# Designing an antibody against a Streptomyces acyl carrier protein

The target was an acyl carrier protein from Streptomyces: MNDTTTTLDRLIAVVEALDPQLADADPDATYQALGLDSLTLTEISMRIESDFEVPVDDTEITEEFSLRSTARLVDDKLAHRTKEQ

The starting Fv, with heavy (HC) and light (LC) chains each numbered sequentially, was: VH: DVQLQESGPSLVKPSQTLSLTCSVTGDSISNGIWSWIRKFPGNRLEYMGYVHNKGKTYYNPSLKSRISITRDTSKNQYYLDLNSVTTEDTATYYCANVSIYYWGQGTLVTVSA VL: DIVLTQSPATLSVTPGNSVSLSCRASQSVGTSLHWYQQKSHESPRLLIKAASTLASGIPSRFSGSGSGTDFTLSINSVETEDFGMYFCQQTKSLPRTFGGGTKLEIK

Co-folded model of the target and the binder:
């Protein structure tokens, strides 16, 4: 089992360059509650795709997500990538 | 730490093209959405547009087809070109990331004969 | 475009007093409304994100409230370092738009 806490820590590091306040936010708060717009969510998807080397469509991460649920999505994509290699 | 720094001419003549560079350190512009914003005399701010790494741009309709935003990822820079300027384009120009958490220091560009 | 109307245009205050700044949107922006401070010769500084969330490093005398179309920035016990321009910004719709600003000046 990939440790979601480890992926979460990497995700927090990834978003710190974009928005340090997002990196410091409650990882269970939804992006909607944090006031993120669709353009910022698109950038988060792009940074995940680049850093974790997994495909992320810009519609997959929605305003109902949080940093923690995003980390779970990334873990699932990493597990799927490993099976296909 | 992410830092943005604007550079370019401080004086441009009417009808010419205003060209500015934003140099970014502490982050890669290949991974993001990068914006230009300007502040007019009298303190009105205008969001000008952005460049996206997947080939998309957005330009404020108020600038019509006069604006172009481009980038060079090998230099970690992105650019503003504003064509056919008039004295109404006199402003302080800022580069900023998409979250608008990081801003450059701004550069005043005066359009005058 | 969503128009943000800030009032008053200028607010004169004696240090130690409290003030409230208004931002009204021409249509609902939910909570996608942010407040910035800009002092002379500086870039804008984020104060309040998403209507009410205090930005990192911002003193607790700043607070924000509102949703939809009516928003307020409050400064409790204004300090001399607080004088300058204050802008609201919406990020609900493109183009992102800013209010016209409120100048906070010493009375």

All structures and effects here were computed by comparing predicted interfaces, and none was measured.

## The heavy-chain loops

We began with HC Y101R, which reduced predicted binding. The tyrosine had packed against target P20, whereas arginine only grazed L18, D19 and P20, and two hydrogen bonds elsewhere disappeared. A flat ring probably suited the proline better than a flexible, charged chain.

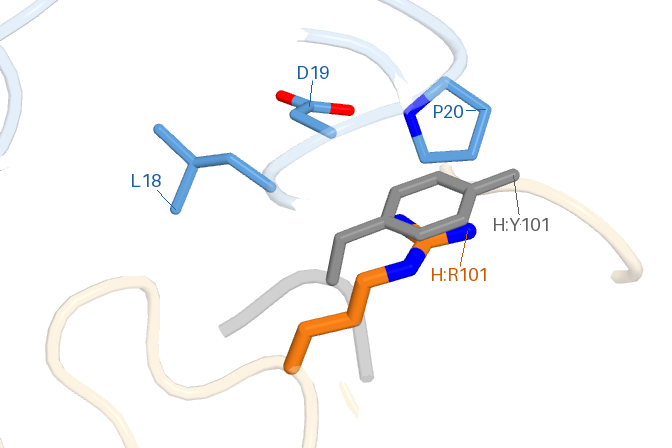
HC Y101R beside target L18, D19 and P20, with the old side chain gray, the new one orange and target residues blue. Each close-up shows one of several predicted models, with close polar atoms joined by dashes; a bond that most other predictions lack is treated as absent in the text.

HC I33K/Y102F was strongly disfavored by the calculation. HC I33 had rested against target L39, T42, E43 and M46, and HC Y102 against P20. The variant could not be placed reliably. A charge on that largely nonpolar patch was a plausible cause, though the changes were not separated.

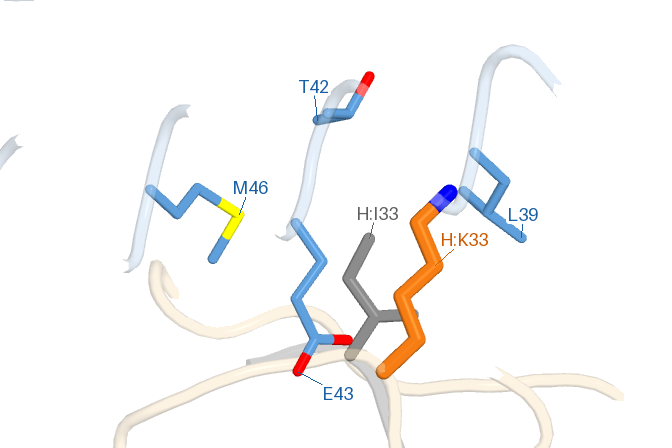
HC I33K, overlaid on the earlier pose, with target L39, T42, E43 and M46.

With HC N31S/I100G, predicted binding improved. The asparagine had hydrogen-bonded to target S50; the smaller serine instead packed against target R47 and made a backbone hydrogen bond to it. Position 100 had no lasting contact before or after, but could have acted through loop shape. Both changes entered the current lead.

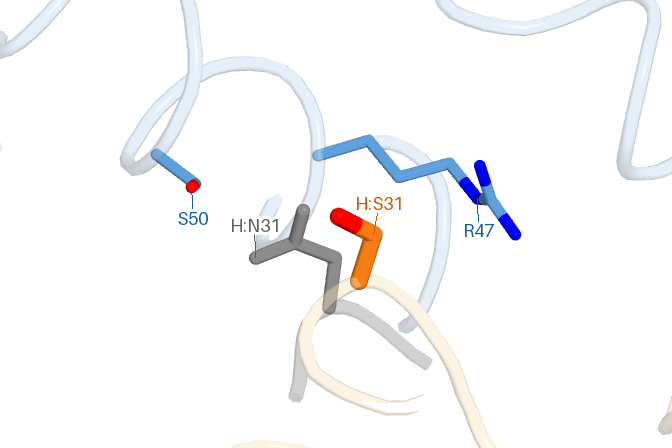
HC N31S with target R47 and S50.

HC G32R/LC T53L was expected to be a much weaker binder. The glycine had lain just within reach of target E43, M46 and R47, and the threonine had hydrogen-bonded to the backbone of target A33. No dependable pose emerged. Crowding at HC 32 or the loss of the threonine hydroxyl could have been responsible.

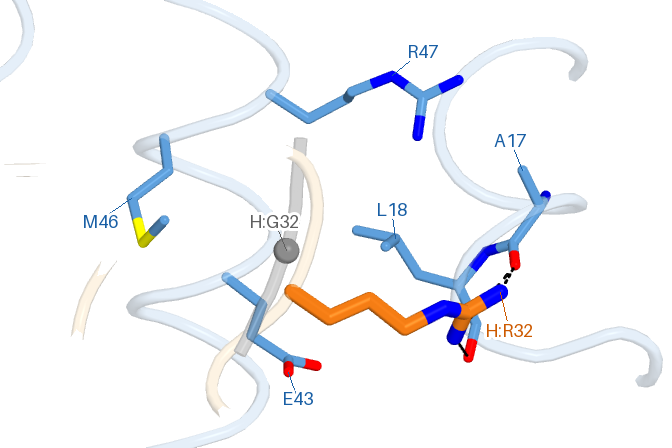
HC G32R with target A17, L18, E43, M46 and R47.

Predicted binding was far weaker for HC H52R/Y101R. HC R52 traded the histidine's packing on target M46 for a salt bridge to D58, while HC R101 kept target P20 but let go of D19. The pose shifted, and HC S31 lost target R47. A new salt bridge, then, did not guarantee a better interface.

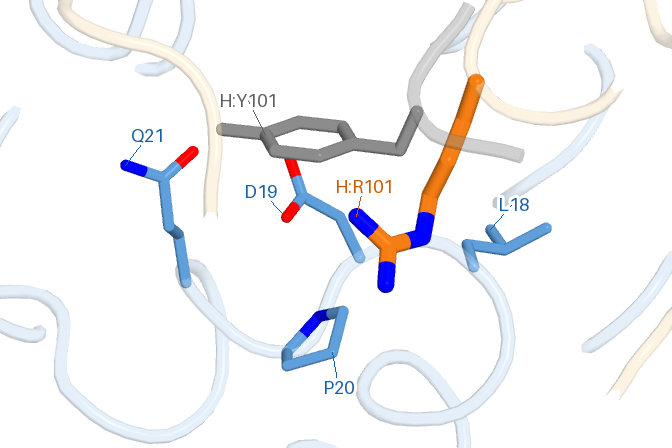
HC Y101R with target L18, D19, P20 and Q21.

## Around target D37, P20 and L39

LC T91V was computed to be favorable and joined the current lead. Threonine had both packed against target D37 and hydrogen-bonded to it; the similarly shaped valine kept only the packing. The contacts did not explain the gain, but suggested that this hydrogen bond was dispensable.

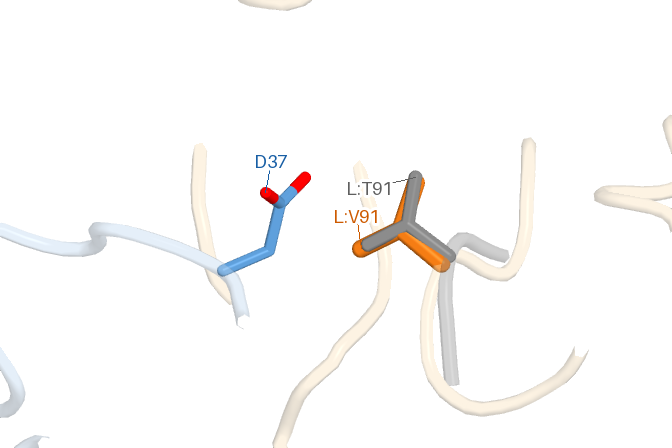
LC T91V with target D37.

For HC D27P/Y101W, predicted binding fell sharply. The aspartate had packed on target A17 and formed a salt bridge with R47, while proline merely brushed A17. Tryptophan retained the tyrosine's contact with target P20 but not D19. The lost charge pair may have mattered, although either change could have contributed.

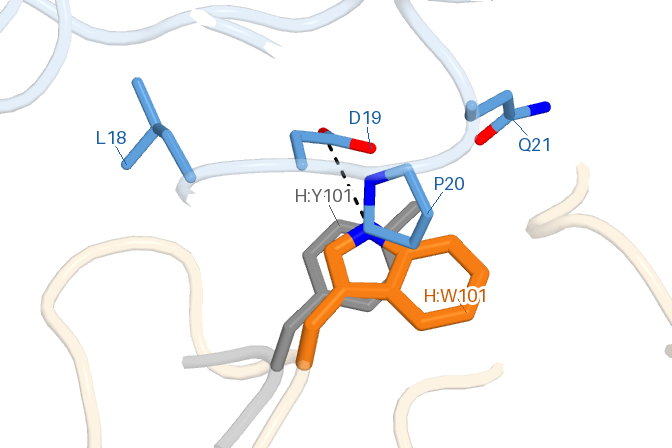
HC Y101W with target L18, D19, P20 and Q21.

HC Y101K, on its own, greatly reduced predicted binding. Lysine gave up the ring's packing on target D19 and P20 and scarcely reached L18. Neighboring HC Y102 also lost P20. As with arginine, a positive charge near D19 seemed a poor substitute for an aromatic surface.

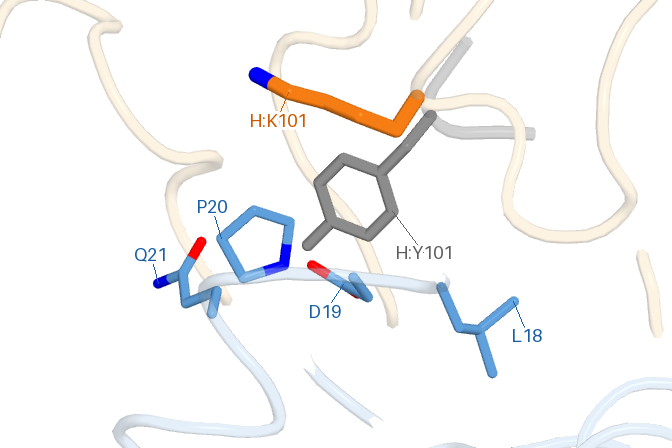
HC Y101K with target L18, D19, P20 and Q21.

HC Y50I left predicted binding essentially unchanged. Both side chains packed against target L39, so a nonpolar contact appeared sufficient here, with or without a ring. The current lead kept its tyrosine.

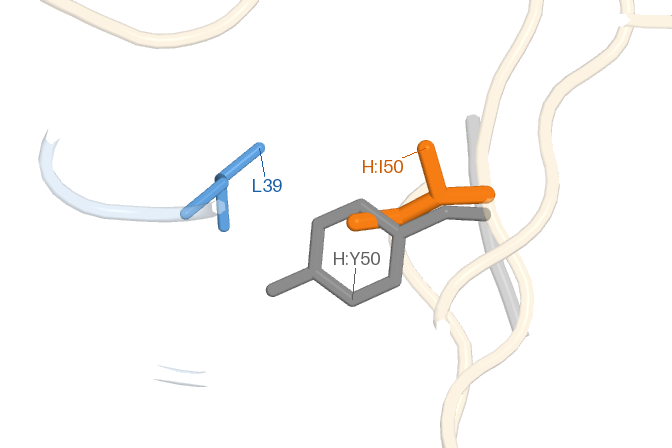
HC Y50I with target L39.

## The M46 helix and its surroundings

The calculation heavily disfavored HC I33H/K54N. Histidine added a hydrogen bond to target E43 but lost the isoleucine's packing on M46. Asparagine, shorter and uncharged, abandoned the lysine's salt bridge to target E49. Either loss might have outweighed the added bond.

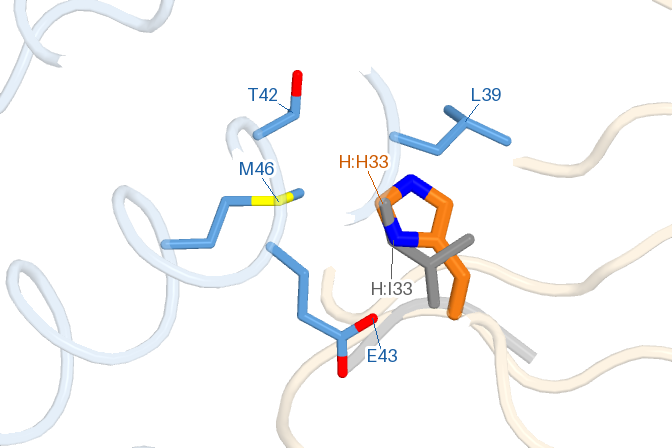
HC I33H with target L39, T42, E43 and M46.

HC H52R/Y101W made predicted binding much stronger, and the pair became part of the current lead. This time arginine preserved the packing on target M46 while reaching D58 for a salt bridge. Tryptophan covered target D19 and P20, as tyrosine had, and added packing on Q21 and a hydrogen bond to D19. Each change had earlier appeared in a disfavored pair, so a pair's outcome could not simply be assigned to its members.

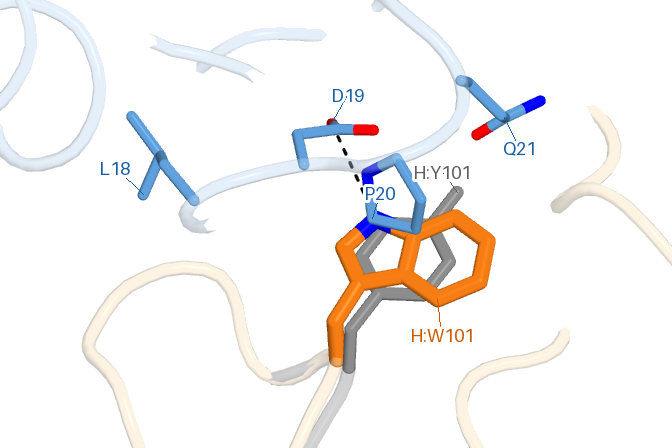
HC Y101W with target L18, D19, P20 and Q21.

Predicted binding stayed about level with HC W101Y/LC L54R. Tyrosine kept target D19 and P20 but gave up the hydrogen bond and the Q21 contact. LC 54 still bonded to target Q21 through backbone, which needs no particular side chain. Unless the changes offset each other, either ring served at HC 101, hinting that HC R52 mattered in the preceding gain. Neither change was kept.

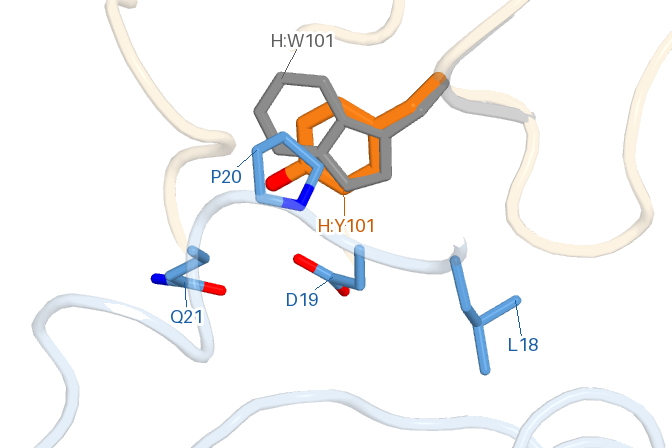
HC W101Y with target L18, D19, P20 and Q21.

HC S99G/LC V91R was computed to be roughly neutral and was not adopted. Arginine added a salt bridge to the valine's packing on target D37, but LC H34 lost its hydrogen bond there. Glycine surrendered the serine's packing and hydrogen bond at target L18. The gains and losses may have canceled.

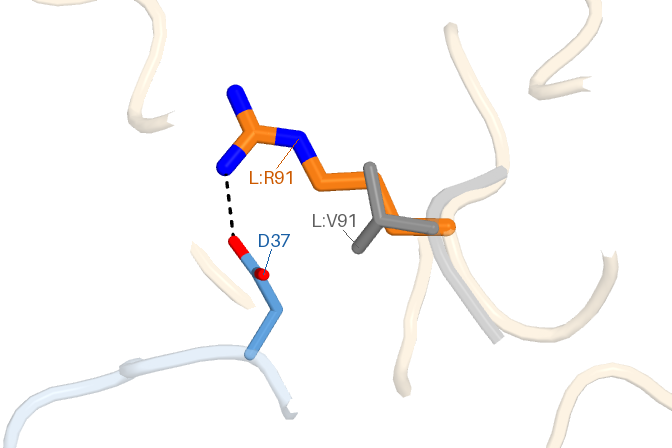
LC V91R with target D37.

HC D27W was expected to bind far more weakly. Tryptophan packed on target L18 and E43, in place of the aspartate's contact with A17 and salt bridge to R47. Elsewhere, new hydrogen bonds formed, but HC R52 lost target M46 and HC N97 lost L18. Together with the proline variant, this suggested that a small acidic residue suited the position.

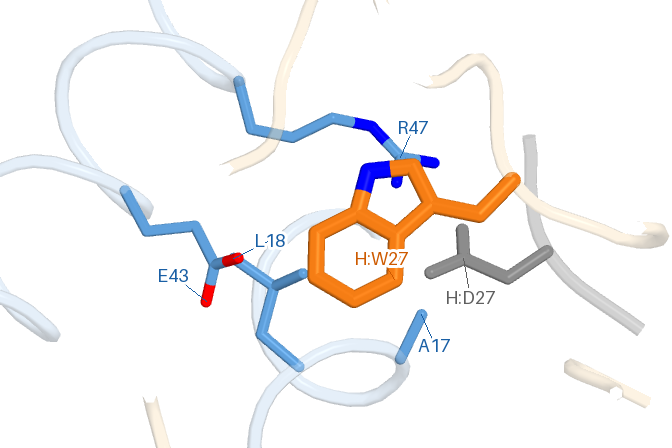
HC D27W with target A17, L18, E43 and R47.

With HC R52T/N53Q, predicted binding dropped steeply. Both positions still packed on target M46, but threonine had neither the charge nor the reach to pair with D58, and a salt bridge from HC K54 to target E49 did not compensate. That pointed to the arginine, although the glutamine's effect was not isolated.

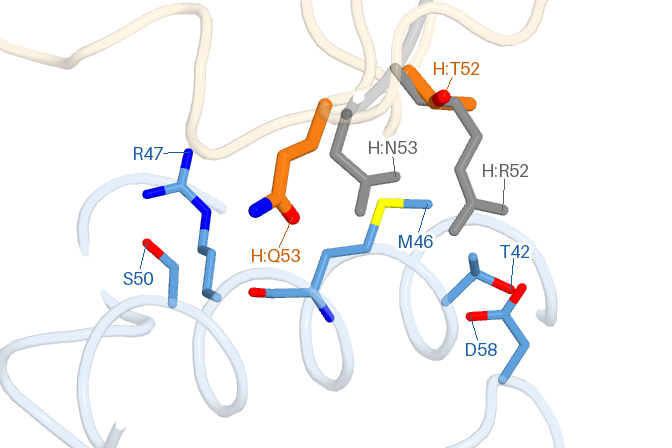
HC R52T/N53Q with target T42, M46, R47, S50 and D58.

## The edges of the site, from Q21 to R47

HC W101R/LC A55V was computed to be highly unfavorable. Tryptophan had covered target D19, P20 and Q21, while the alanine had only skimmed Q21. The model found no reliable arrangement for the variant, so its contacts could not be compared.

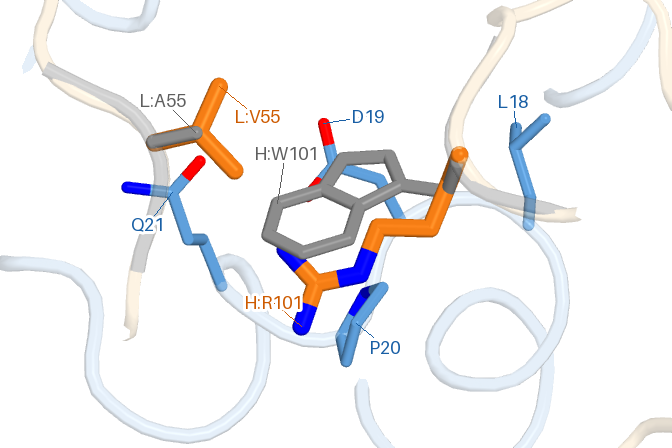
HC W101R/LC A55V, overlaid on the earlier pose, with target L18, D19, P20 and Q21.

HC W101R alone also gave much weaker predicted binding, again with an uncertain pose. Replacing the ring that lay across target D19 to Q21 was thus enough, without the LC valine. This agreed with every other basic residue tried at HC 101.

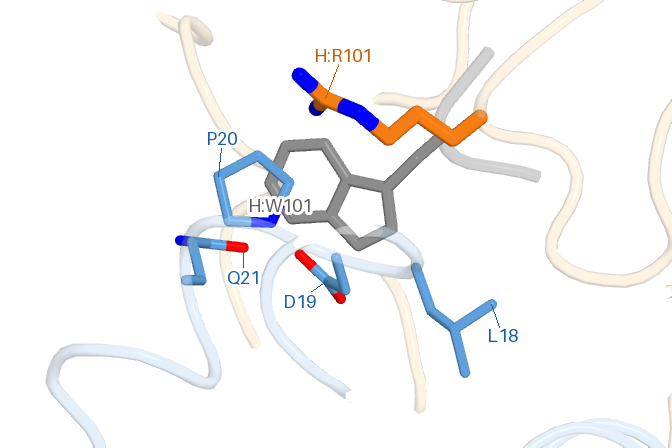
HC W101R with target L18, D19, P20 and Q21.

HC G32D/LC L54V was strongly disfavored, and no trustworthy pose was obtained. The glycine had sat close to target E43, M46 and R47, and the leucine had made a backbone hydrogen bond to Q21. Since variants with either charge at HC 32 fared poorly, lack of room was a reasonable guess, but each carried a second change.

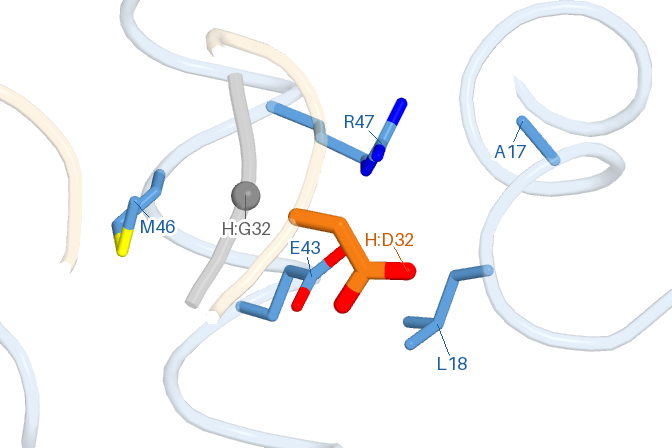
HC G32D, overlaid on the earlier pose, with target A17, L18, E43, M46 and R47.

## What this target wants

The best design carried HC N31S/H52R/I100G/Y101W and LC T91V. It had a confidently modelled interface and was expected to be a much stronger binder than the starting Fv.

Its sequence was: VH: DVQLQESGPSLVKPSQTLSLTCSVTGDSISSGIWSWIRKFPGNRLEYMGYVRNKGKTYYNPSLKSRISITRDTSKNQYYLDLNSVTTEDTATYYCANVSGWYWGQGTLVTVSA VL: DIVLTQSPATLSVTPGNSVSLSCRASQSVGTSLHWYQQKSHESPRLLIKAASTLASGIPSRFSGSGSGTDFTLSINSVETEDFGMYFCQQVKSLPRTFGGGTKLEIK

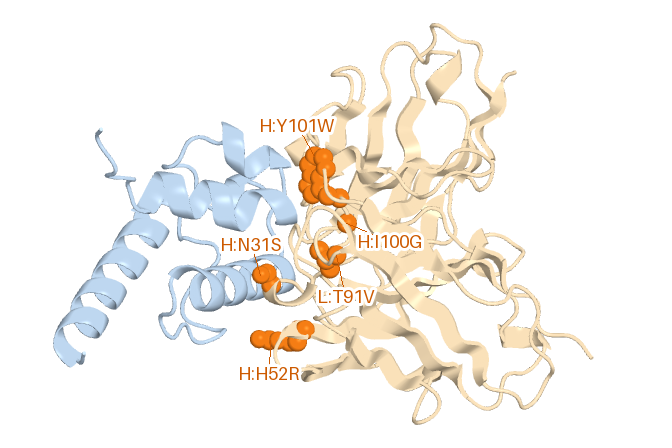
The final complex, with the target pale blue, the binder pale orange and side chains that differ from the start as orange spheres.

The predictions favored an aromatic ring at HC 101 over target D19 and P20, aspartate at HC 27 opposite R47, and arginine at HC 52 spanning M46 and D58. Along the target helix from L39 to R47, they favored nonpolar packing from HC I33 and from tyrosine or isoleucine at HC 50, with serine at HC 31 and glycine at HC 32. At target D37, valine was preferred to threonine at LC 91, while LC H34 and R96 supplied the polar contacts. The evidence for HC 31, 32, 33 and 52 came only from paired changes.

The clearest things to avoid were a basic side chain at HC 101 and a bulky replacement for HC D27, followed more tentatively by charged or polar replacements at HC 32 and 33. Added salt bridges and hydrogen bonds tended not to improve predicted binding when existing packing was lost along the way.